# Stepwise Redesign of a Computed Minibinder for a Salibacter HIRAN Domain-Containing Protein

## Sequences and binding site

The target was the HIRAN domain-containing protein from Salibacter.

Target sequence: MRQVKSTIQNWFRSEPVQQAIVFNGALCGIKRYDLPVIYHHLREGVDLTLRVEQNNSIAAYFKNFKIGYIPFSEHRTIKAMLERGFSVSCRVSRVVREKYLPTQSLEIQITA

Starting binder, 72 residues: HIPVEERIPMTSKEQAELITALLREQRKMRTKKQLRKFIGTLEMVINTVDLNPHYRGLIEAQIDALEEMIAA

This is the structural model for those sequences.
């Protein structure tokens, strides 16, 4: 009895992983996707979805709405992580918006 | 290659901070020569730090990305 229980307890599960910050910075191309209804929902802490496009660019989405692209300098890093099966989280980290003006800057944090 | 018992132990938090710092340093690199040197740094970390598979895999992914950058 104890021998079986002791054997099972010797199986180590993977340790809890702390998320590493892979990228902090502004999305590119947000001016083309600056929809007032959508951008009022984009605040610090909001989760975004990353999608790899056929040209290997990585777009950021709020729900099903494309809002911009990861800078091209970071596309290979994120793609390589996704290809290796890593879960990559993306969140809004800062929004620079003046009243009555288009969003000037939308910053994100990517963690893996 | 250093045996596992001689590698530097780090907590998961320290390993996550190490990855964050390495990627920050990599972003300062501008030339293919600098990128090749930085791959050597990443390989040294894999060989000297007792990394769990998650953080080792993140470093390996970055090496893949750097190799693509150099080849482009």
């Amino acid at each position: 009895m104890r021998q079986v229980k002791s054997t099972i307890q010797n199986w180590f599960r993977s340790e809890p992983v702390q998320q590493a910050i892979v990228f902090n910075g502004a999305l590119c191309g947000i001016k083309r996707y600056d929809l007032p209804v959508i951008y009022h929902h984009l605040r610090e802490g909001v989760d975004l979805t990353l999608r790899v496009e056929q040209n290997n660019s990585i777009a950021a989405y709020f729900k099903n709405f494309k809002i911009g692209y990861i800078p091209f300098s970071e596309h290979r890093t994120i793609k390589a992580m996704l290809e290796r099966g890593f879960s990559v989280s993306c969140r809004v980290s800062r929004v620079v918006r003046e009243k009555y003006l288009p969003t000037q800057s939308l910053e994100i944090q990517i963690t893996a | 290659h250093i045996p596992v018992e001689e590698r530097i132990p780090m907590t998961s938090k320290e390993q996550a901070e190490l990855i964050t710092a390495l990627l920050r340093e990599q972003r300062k690199m501008r030339t293919k020569k600098q990128l090749r040197k930085f791959i050597g740094t990443l390989e040294m970390v894999i060989n000297t730090v007792d990394l769990n598979p998650h953080y080792r895999g993140l470093i390996e992914a970055q090496i893949d990305a750097l190799e693509e950058m150099i080849a482009a």

No binding was measured: the structures and every effect reported here are model predictions.

The site on the target combined a loop (Glu15 to Gln19), a strand (Ala20 to Phe23), one face of a helix (Ser73 to Arg84), and the nearby Phe86 and Ala112. The binder met it with two helices. In helix 1, Ala16, Ile19 and Leu23 lay along the target's strand, Thr20 hydrogen-bonded to the backbone of target Ile21, and Arg27 paired with target Glu74. In helix 3, Leu58 sat among target Met81, Phe86 and Ala112, Ala61 lay against target Ala80 and Met81, and Glu60 and Asp64 paired with target Arg84.

## Step 1: arginine in place of Lys37, asparagine in place of Asp50

Affinity of the binder for the target following the mutations at Lys37 and Asp50, with the starting design as reference, was predicted to increase. The variant became the incumbent. Lys37, in helix 2, and Asp50, in a loop, had no lasting contact with the target, and neither did their replacements. The one gain lay elsewhere, where the backbone of binder Ser12 now hydrogen-bonded to target Glu15. The contacts do not explain how the mutations produced this.

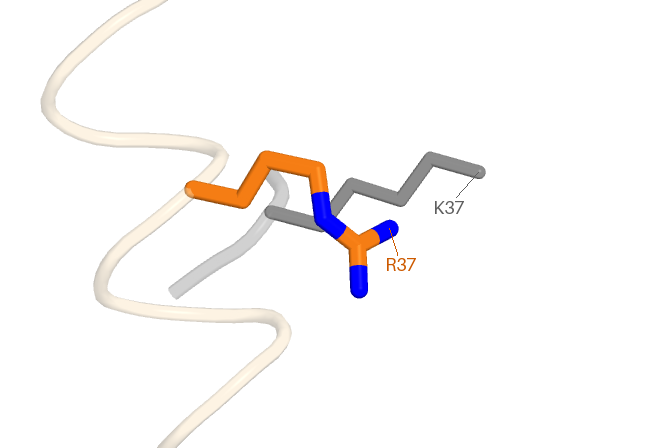
Close-up of arginine in place of Lys37 (old side chain gray, new one orange, target residues blue); no target residue is near enough to be drawn. Only one of the repeated predictions is pictured each time, with dashes for its possible hydrogen bonds; only those that persist from model to model count as bonds in the text.

## Step 2: valine in place of Thr20, Leu23 and Ala65

Per the run, the valine mutations at Thr20, Leu23 and Ala65 appeared to compromise predicted binding severely, and the incumbent stayed. Thr20 had hydrogen-bonded to the backbone of target Ile21, Leu23 had rested on target Val22, and Ala65 on target Arg76. The variant could not be placed reliably, so its new contacts are unknown. One likely cost is at position 20, since valine's side chain cannot hydrogen-bond.

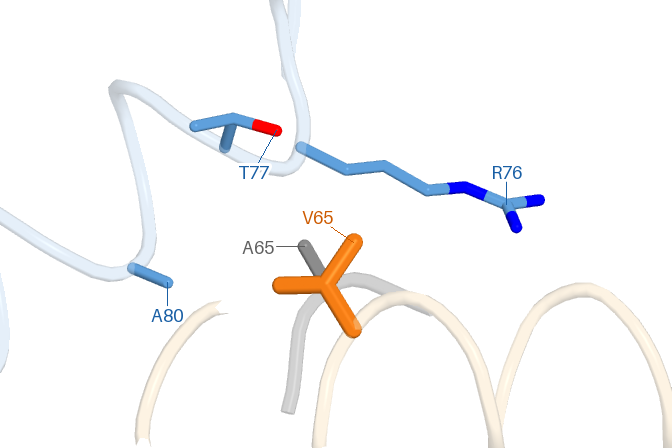
Close-up of valine in place of Ala65, with target Arg76, Thr77 and Ala80.

## Step 3: aspartate in place of Ser12, lysine in place of Gly57, glutamate in place of Ala61

The result for the variant mutated at Ser12, Gly57 and Ala61 was simple: it was predicted to bind the target far worse, and the incumbent was kept. Ser12 had bonded with target Glu15 and Pro16, Gly57 had only grazed target Arg84 and Phe86, and Ala61 had sat against target Ala80 and Met81. No trustworthy placement emerged for the variant. Glutamate probably suited position 61 poorly, being charged where the target is apolar.

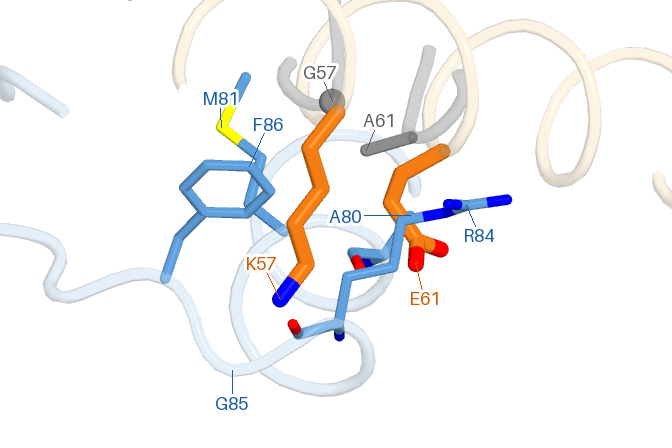
Close-up of glutamate in place of Ala61 and lysine in place of Gly57, laid onto the earlier design's pose, with target Ala80, Met81, Arg84, Gly85 and Phe86.

## Step 4: glutamine in place of Thr11, leucine in place of Arg27

Taken alone, the variant mutated at Thr11 and Arg27 may well have bound the target much less tightly than the incumbent, by prediction, and it was set aside. Thr11 had brushed target Glu15. Arg27 had done more, with a salt bridge to target Glu74 and a hydrogen bond to the backbone of target Val22. The variant's pose was too uncertain to read, but uncharged leucine could have made neither bond, which may account for much of the loss.

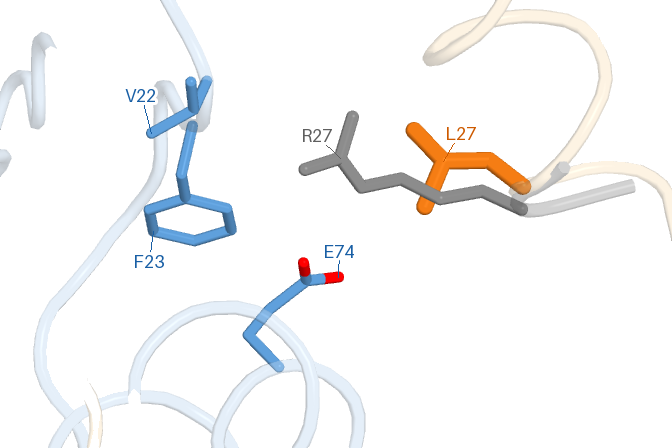
Close-up of leucine in place of Arg27, laid onto the earlier design's pose, with target Val22, Phe23 and Glu74.

## Step 5: isoleucine in place of Thr20, tyrosine in place of Gln62

Affinity following the mutations at Thr20 and Gln62, with the incumbent as reference, was predicted to decrease sharply, so the incumbent stood. Thr20 had bonded to the backbone of target Ile21, and Gln62 had hydrogen-bonded to target Thr77. The model settled on no dependable pose. Isoleucine, like valine, has no side-chain group able to replace threonine's bond, a plausible part of the cost.

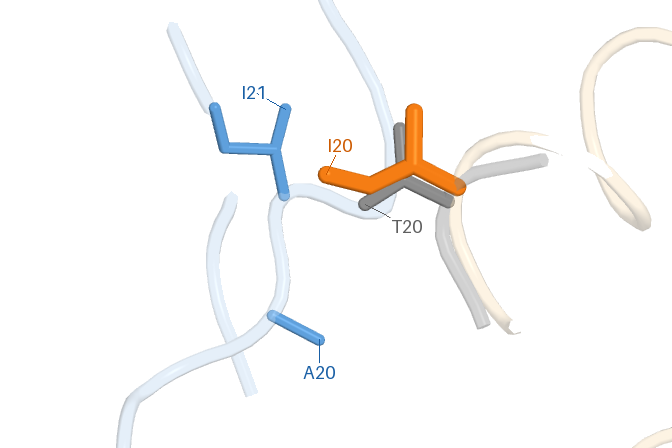
Close-up of isoleucine in place of Thr20, laid onto the earlier design's pose, with target Ala20 and Ile21.

## Step 6: asparagine in place of Ser12, proline in place of Glu14, aspartate in place of Glu68

Per the run, the mutations at Ser12, Glu14 and Glu68 appeared to boost predicted binding, and the variant became the new incumbent. Asn12 kept the backbone bond to target Glu15, and its side chain now bonded to that residue's backbone rather than to that of Pro16. Position 14 had no lasting contact before or after. Glu68 had sat near target Glu83, a like charge, whereas Asp68 formed a salt bridge with target Arg76. That exchange of repulsion for attraction may have helped, but the mutations were not separated. Gln62 lost its contact with target Thr77, which Ala65 now touched.

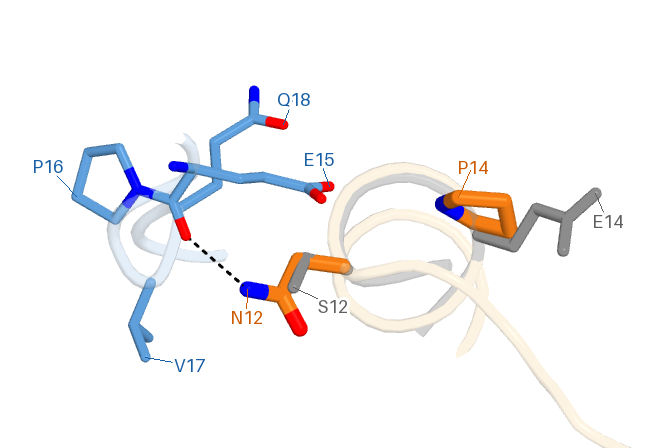
Close-up of asparagine in place of Ser12 and proline in place of Glu14, with target Glu15, Pro16, Val17 and Gln18.

## Step 7: arginine in place of Asn52, leucine in place of Glu60, glutamate in place of Asp68

The variant mutated at Asn52, Glu60 and Asp68 was predicted to bind the target about as well as the incumbent, which was retained. Arg52 gained a hydrogen bond to the backbone of target Glu15, where Asn52 had merely grazed Val17. Against that, the salt bridges from Glu60 to target Arg84 and from Asp68 to target Arg76 both disappeared, as did Asn12's backbone bond. Gains and losses may have roughly balanced.

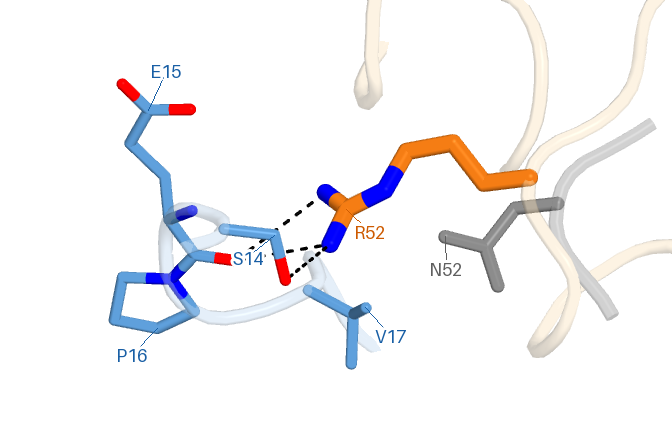
Close-up of arginine in place of Asn52, with target Ser14, Glu15, Pro16 and Val17.

## Step 8: isoleucine in place of Leu23, leucine in place of Ala61, phenylalanine in place of Ala65

Taken alone, the variant mutated at Leu23, Ala61 and Ala65 may well have bound the target far less tightly than the incumbent, by prediction; the incumbent remained. Ile23 still touched target Val22, and Leu61 reached target Arg84 and Phe86 as well as Ala80 and Met81. Phe65, however, lost target Thr77, Glu60 lost its salt bridge and Met69 its contact with target Arg76. The larger side chains at 61 and 65 may have crowded the interface.

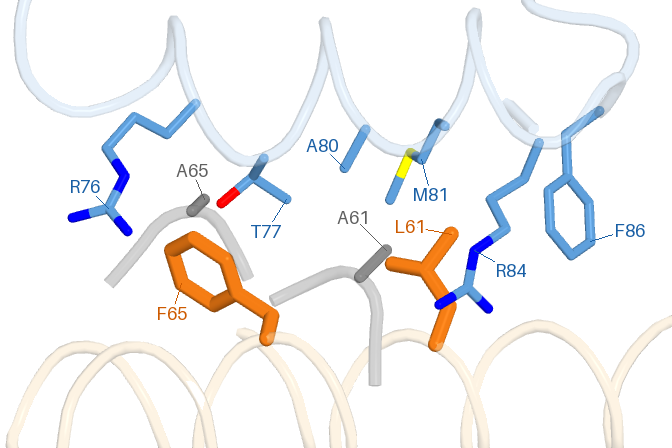
Close-up of leucine in place of Ala61 and phenylalanine in place of Ala65, with target Arg76, Thr77, Ala80, Met81, Arg84 and Phe86.

## Step 9: lysine in place of Thr11, arginine in place of Ala61

Affinity following the mutations at Thr11 and Ala61, with the incumbent as reference, was predicted to decrease sharply, and the variant was not carried forward. Thr11 had little contact to lose. Ala61 had lain against target Ala80 and Met81, and the variant's own contacts could not be resolved. A long, charged arginine was probably a poor match for that apolar pair.

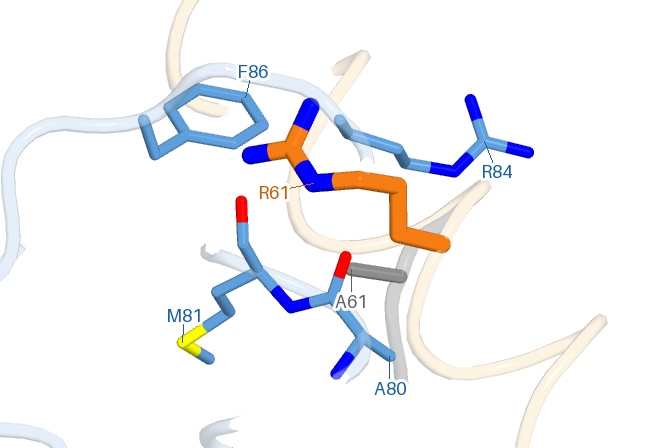
Close-up of arginine in place of Ala61, laid onto the earlier design's pose, with target Ala80, Met81, Arg84 and Phe86.

## Step 10: glutamate in place of Arg27, valine in place of Ala65

Per the run, the mutations at Arg27 and Ala65 appeared to compromise predicted binding, and the incumbent held. Glu27 lost the bond to the backbone of target Val22 and faced target Glu74, turning a salt bridge into likely repulsion. Val65 kept target Arg76 but not Thr77. Nearby, Gln62 regained Thr77, while Ala61 left Ala80 and Met81 for Arg84.

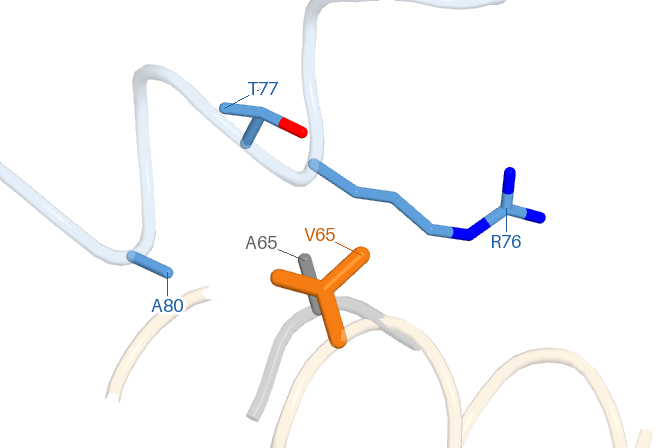
Close-up of valine in place of Ala65, with target Arg76, Thr77 and Ala80.

## Step 11: serine in place of Asn12, leucine in place of Glu60, glutamate in place of Asp68

The variant mutated at Asn12, Glu60 and Asp68 was predicted to bind the target about as well as the incumbent, which stayed in place. Ser12 gave up target Glu15 but bonded to the backbone of target Gln18. Leu60 rested on target Arg84 without a salt bridge, and Glu68 again sat near target Glu83. The two lost salt bridges may therefore have contributed little overall.

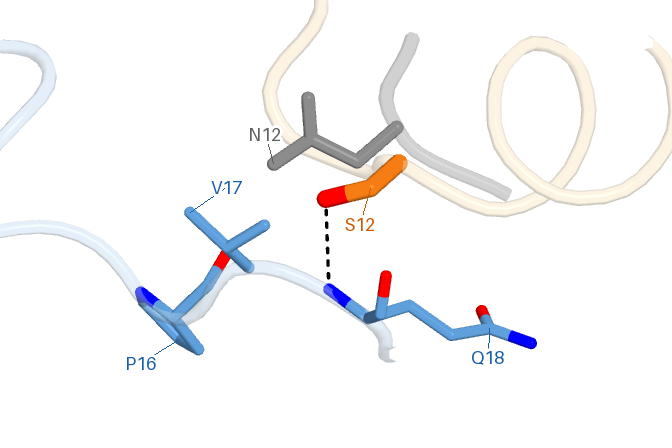
Close-up of serine in place of Asn12, with the old binder laid onto the new pose and target Pro16, Val17 and Gln18.

## Step 12: serine in place of Asn12 and Tyr55

Taken alone, the variant with serine at positions 12 and 55 may well have bound the target as tightly as the incumbent, by prediction, and the incumbent was kept. Tyr55 had hydrogen-bonded to the backbone of target Gln18, and Ser55 reached nothing lasting. Ser12, however, bonded to that same backbone, which may have compensated.

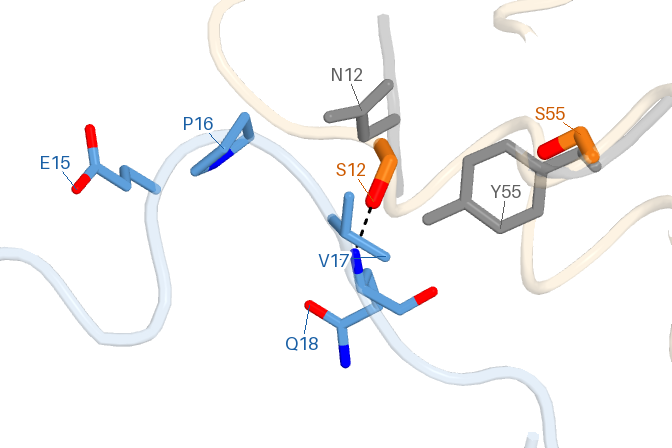
Close-up of serine in place of Asn12 and Tyr55, with target Glu15, Pro16, Val17 and Gln18.

## Step 13: tryptophan in place of Tyr55, methionine in place of Ala61, glutamate in place of Ala72

Affinity following the mutations at Tyr55, Ala61 and Ala72, with the incumbent as reference, was predicted to decrease sharply, leaving the incumbent unchanged. Tyr55 had bonded to target Gln18, Ala61 had met target Ala80 and Met81, and Ala72 had scarcely reached target Arg76. No reliable pose was found. Methionine is apolar like alanine but much larger, so size at position 61 may have been the difficulty.

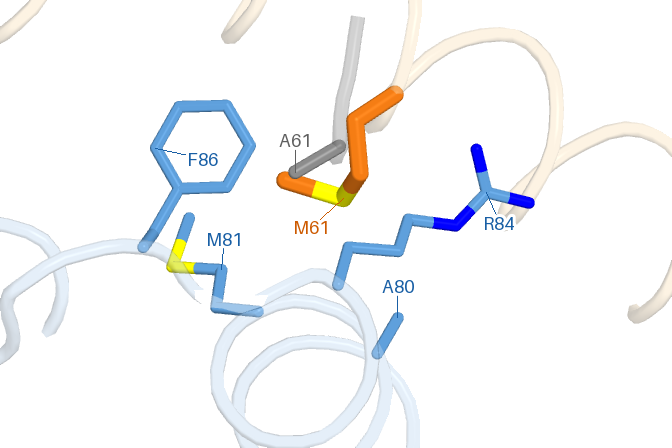
Close-up of methionine in place of Ala61, with target Ala80, Met81, Arg84 and Phe86.

## Step 14: phenylalanine in place of Arg27, lysine in place of Gly57, glutamine in place of Glu60

Per the run, the mutations at Arg27, Gly57 and Glu60 appeared to compromise predicted binding severely, and the incumbent stayed. Arg27 had paired with target Glu74 and Glu60 with target Arg84. The variant's contacts remained unclear. Phenylalanine has no charge to offer Glu74, a likely contributor; losing the charge at 60 had been tolerated in other combinations.

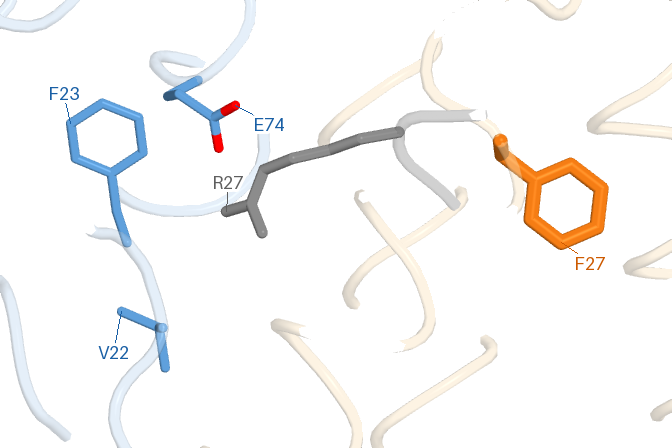
Close-up of phenylalanine in place of Arg27, laid onto the earlier design's pose, with target Val22, Phe23 and Glu74.

## Step 15: asparagine in place of Ala16, valine in place of Ile19, leucine in place of Ala61

The variant mutated at Ala16, Ile19 and Ala61 was predicted to bind the target worse, so the incumbent was retained. Asn16 gained bonds to the backbone of target Gln18 and Gln19, Val19 still met target Ala20, and Leu61 spread over more of the target's helix. Glu60 lost its salt bridge, and Lys13 and Ala65 each lost a contact. Extra bulk at 61 may again have disturbed its surroundings, though the contacts alone do not settle it.

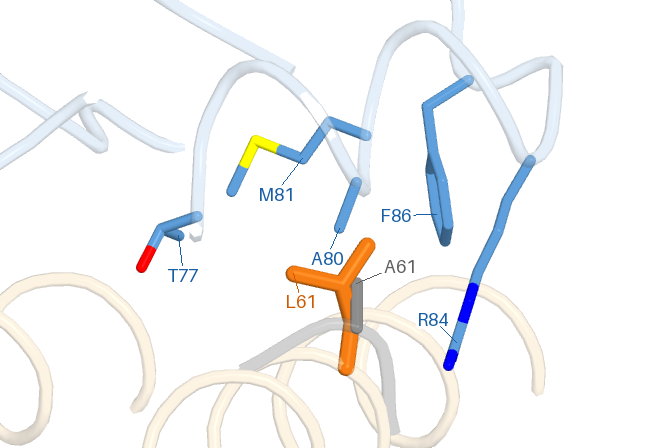
Close-up of leucine in place of Ala61, with target Thr77, Ala80, Met81, Arg84 and Phe86.

## Step 16: tryptophan in place of Asp64, proline in place of Asp68

Taken alone, the variant mutated at Asp64 and Asp68 may well have bound the target far less tightly than the incumbent, by prediction, and it was dropped. Trp64 lay on target Arg84 but could not form Asp64's salt bridge, and Pro68 scarcely met target Arg76. Because glutamate at 68 had been tolerated, the lost pairing there is a weak explanation; proline's tendency to disrupt a helix is a likelier one.

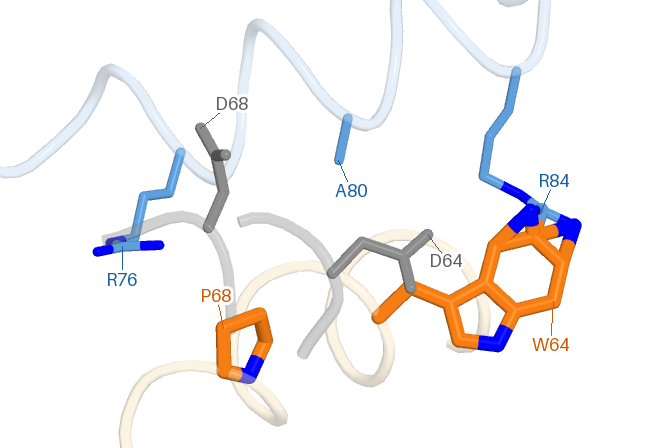
Close-up of tryptophan in place of Asp64 and proline in place of Asp68, with target Arg76, Ala80 and Arg84.

## Step 17: serine in place of Arg27, tryptophan in place of Leu58

Affinity following the mutations at Arg27 and Leu58, with the incumbent as reference, was predicted to decrease sharply, and the incumbent stood. Arg27 had held target Glu74 and the backbone of Val22, while Leu58 had nestled among target Met81, Phe86 and Ala112. The new arrangement could not be modelled with confidence. Serine's lack of charge and tryptophan's bulk are both plausible causes.

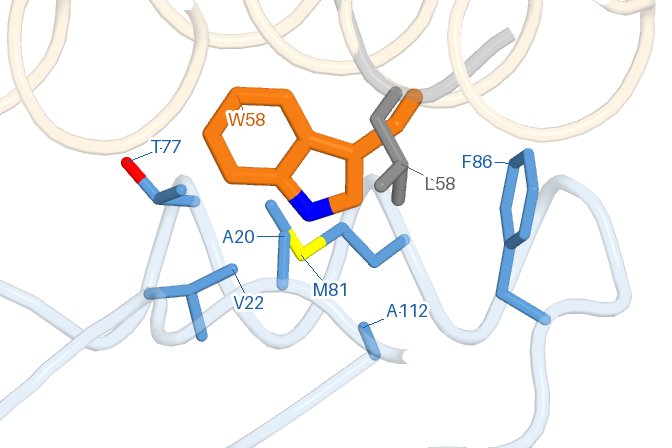
Close-up of tryptophan in place of Leu58, laid onto the earlier design's pose, with target Ala20, Val22, Thr77, Met81, Phe86 and Ala112.

## Step 18: arginine in place of Glu17, serine in place of Thr20, aspartate in place of Tyr55

Per the run, the mutations at Glu17, Thr20 and Tyr55 appeared to compromise predicted binding severely, and the incumbent was not replaced. Glu17 had no lasting contact, Thr20 had bonded to the backbone of target Ile21, and Tyr55 to that of Gln18. No dependable pose was available. Serine keeps a hydroxyl at 20, and losing Tyr55's bond had been tolerated beside Ser12, so the known contacts do not explain the size of the drop.

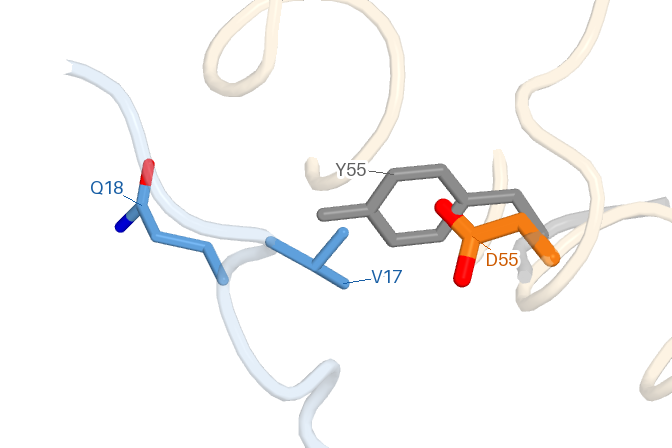
Close-up of aspartate in place of Tyr55, laid onto the earlier design's pose, with target Val17 and Gln18.

## Final design

The best design was the variant from step 6, which carried Asn12, Pro14, Arg37, Asn50 and Asp68. It was predicted to bind far better than the starting design.

Final binder: HIPVEERIPMTNKPQAELITALLREQRKMRTKKQLRRFIGTLEMVINTVNLNPHYRGLIEAQIDALEDMIAA

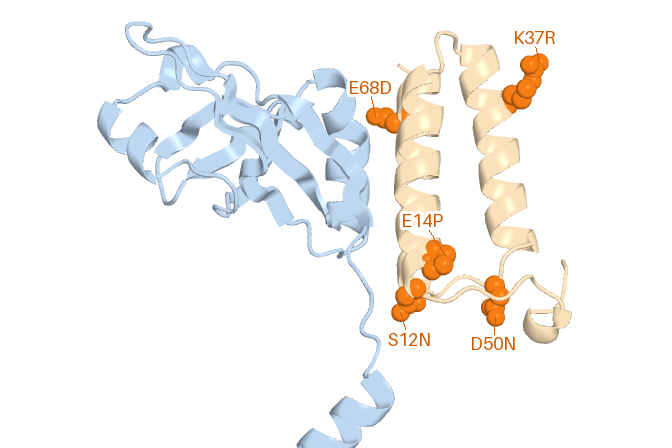
The whole final complex, with the target pale blue, the binder pale orange, and the side chains that differ from the start shown as orange spheres.

## What this target wants from a binder

The predictions favor a small, apolar residue at position 61, against target Ala80 and Met81. Glutamate, arginine, leucine and methionine all appeared there in weaker variants, though always with other mutations. Alanine is also the safer choice at 65, where valine and phenylalanine fared no better, with the same caveat.

Position 27 favors arginine, which can pair with target Glu74 and bond to the backbone of Val22. Leucine, glutamate, phenylalanine and serine each accompanied a loss. Threonine is favored at 20, beside target Ile21, although the serine result leaves the reason open. Leucine remains the choice at 58, in the apolar setting of Met81, Phe86 and Ala112, and at 23, against Val22; the alternatives there were tested only in combination.

Other positions look more forgiving. Position 12 accepted asparagine or serine, both able to bond with the target's loop. Leucine at 60 and glutamate at 68 were tolerated together, so those salt bridges seem helpful at most. Tyrosine at 55 could give way to serine when Ser12 was present.

The predictions advise against bulk or charge at 61, loss of the positive charge at 27, and proline at 68 within helix 3. The gains from positions 37 and 50, which do not touch the target, remain unexplained.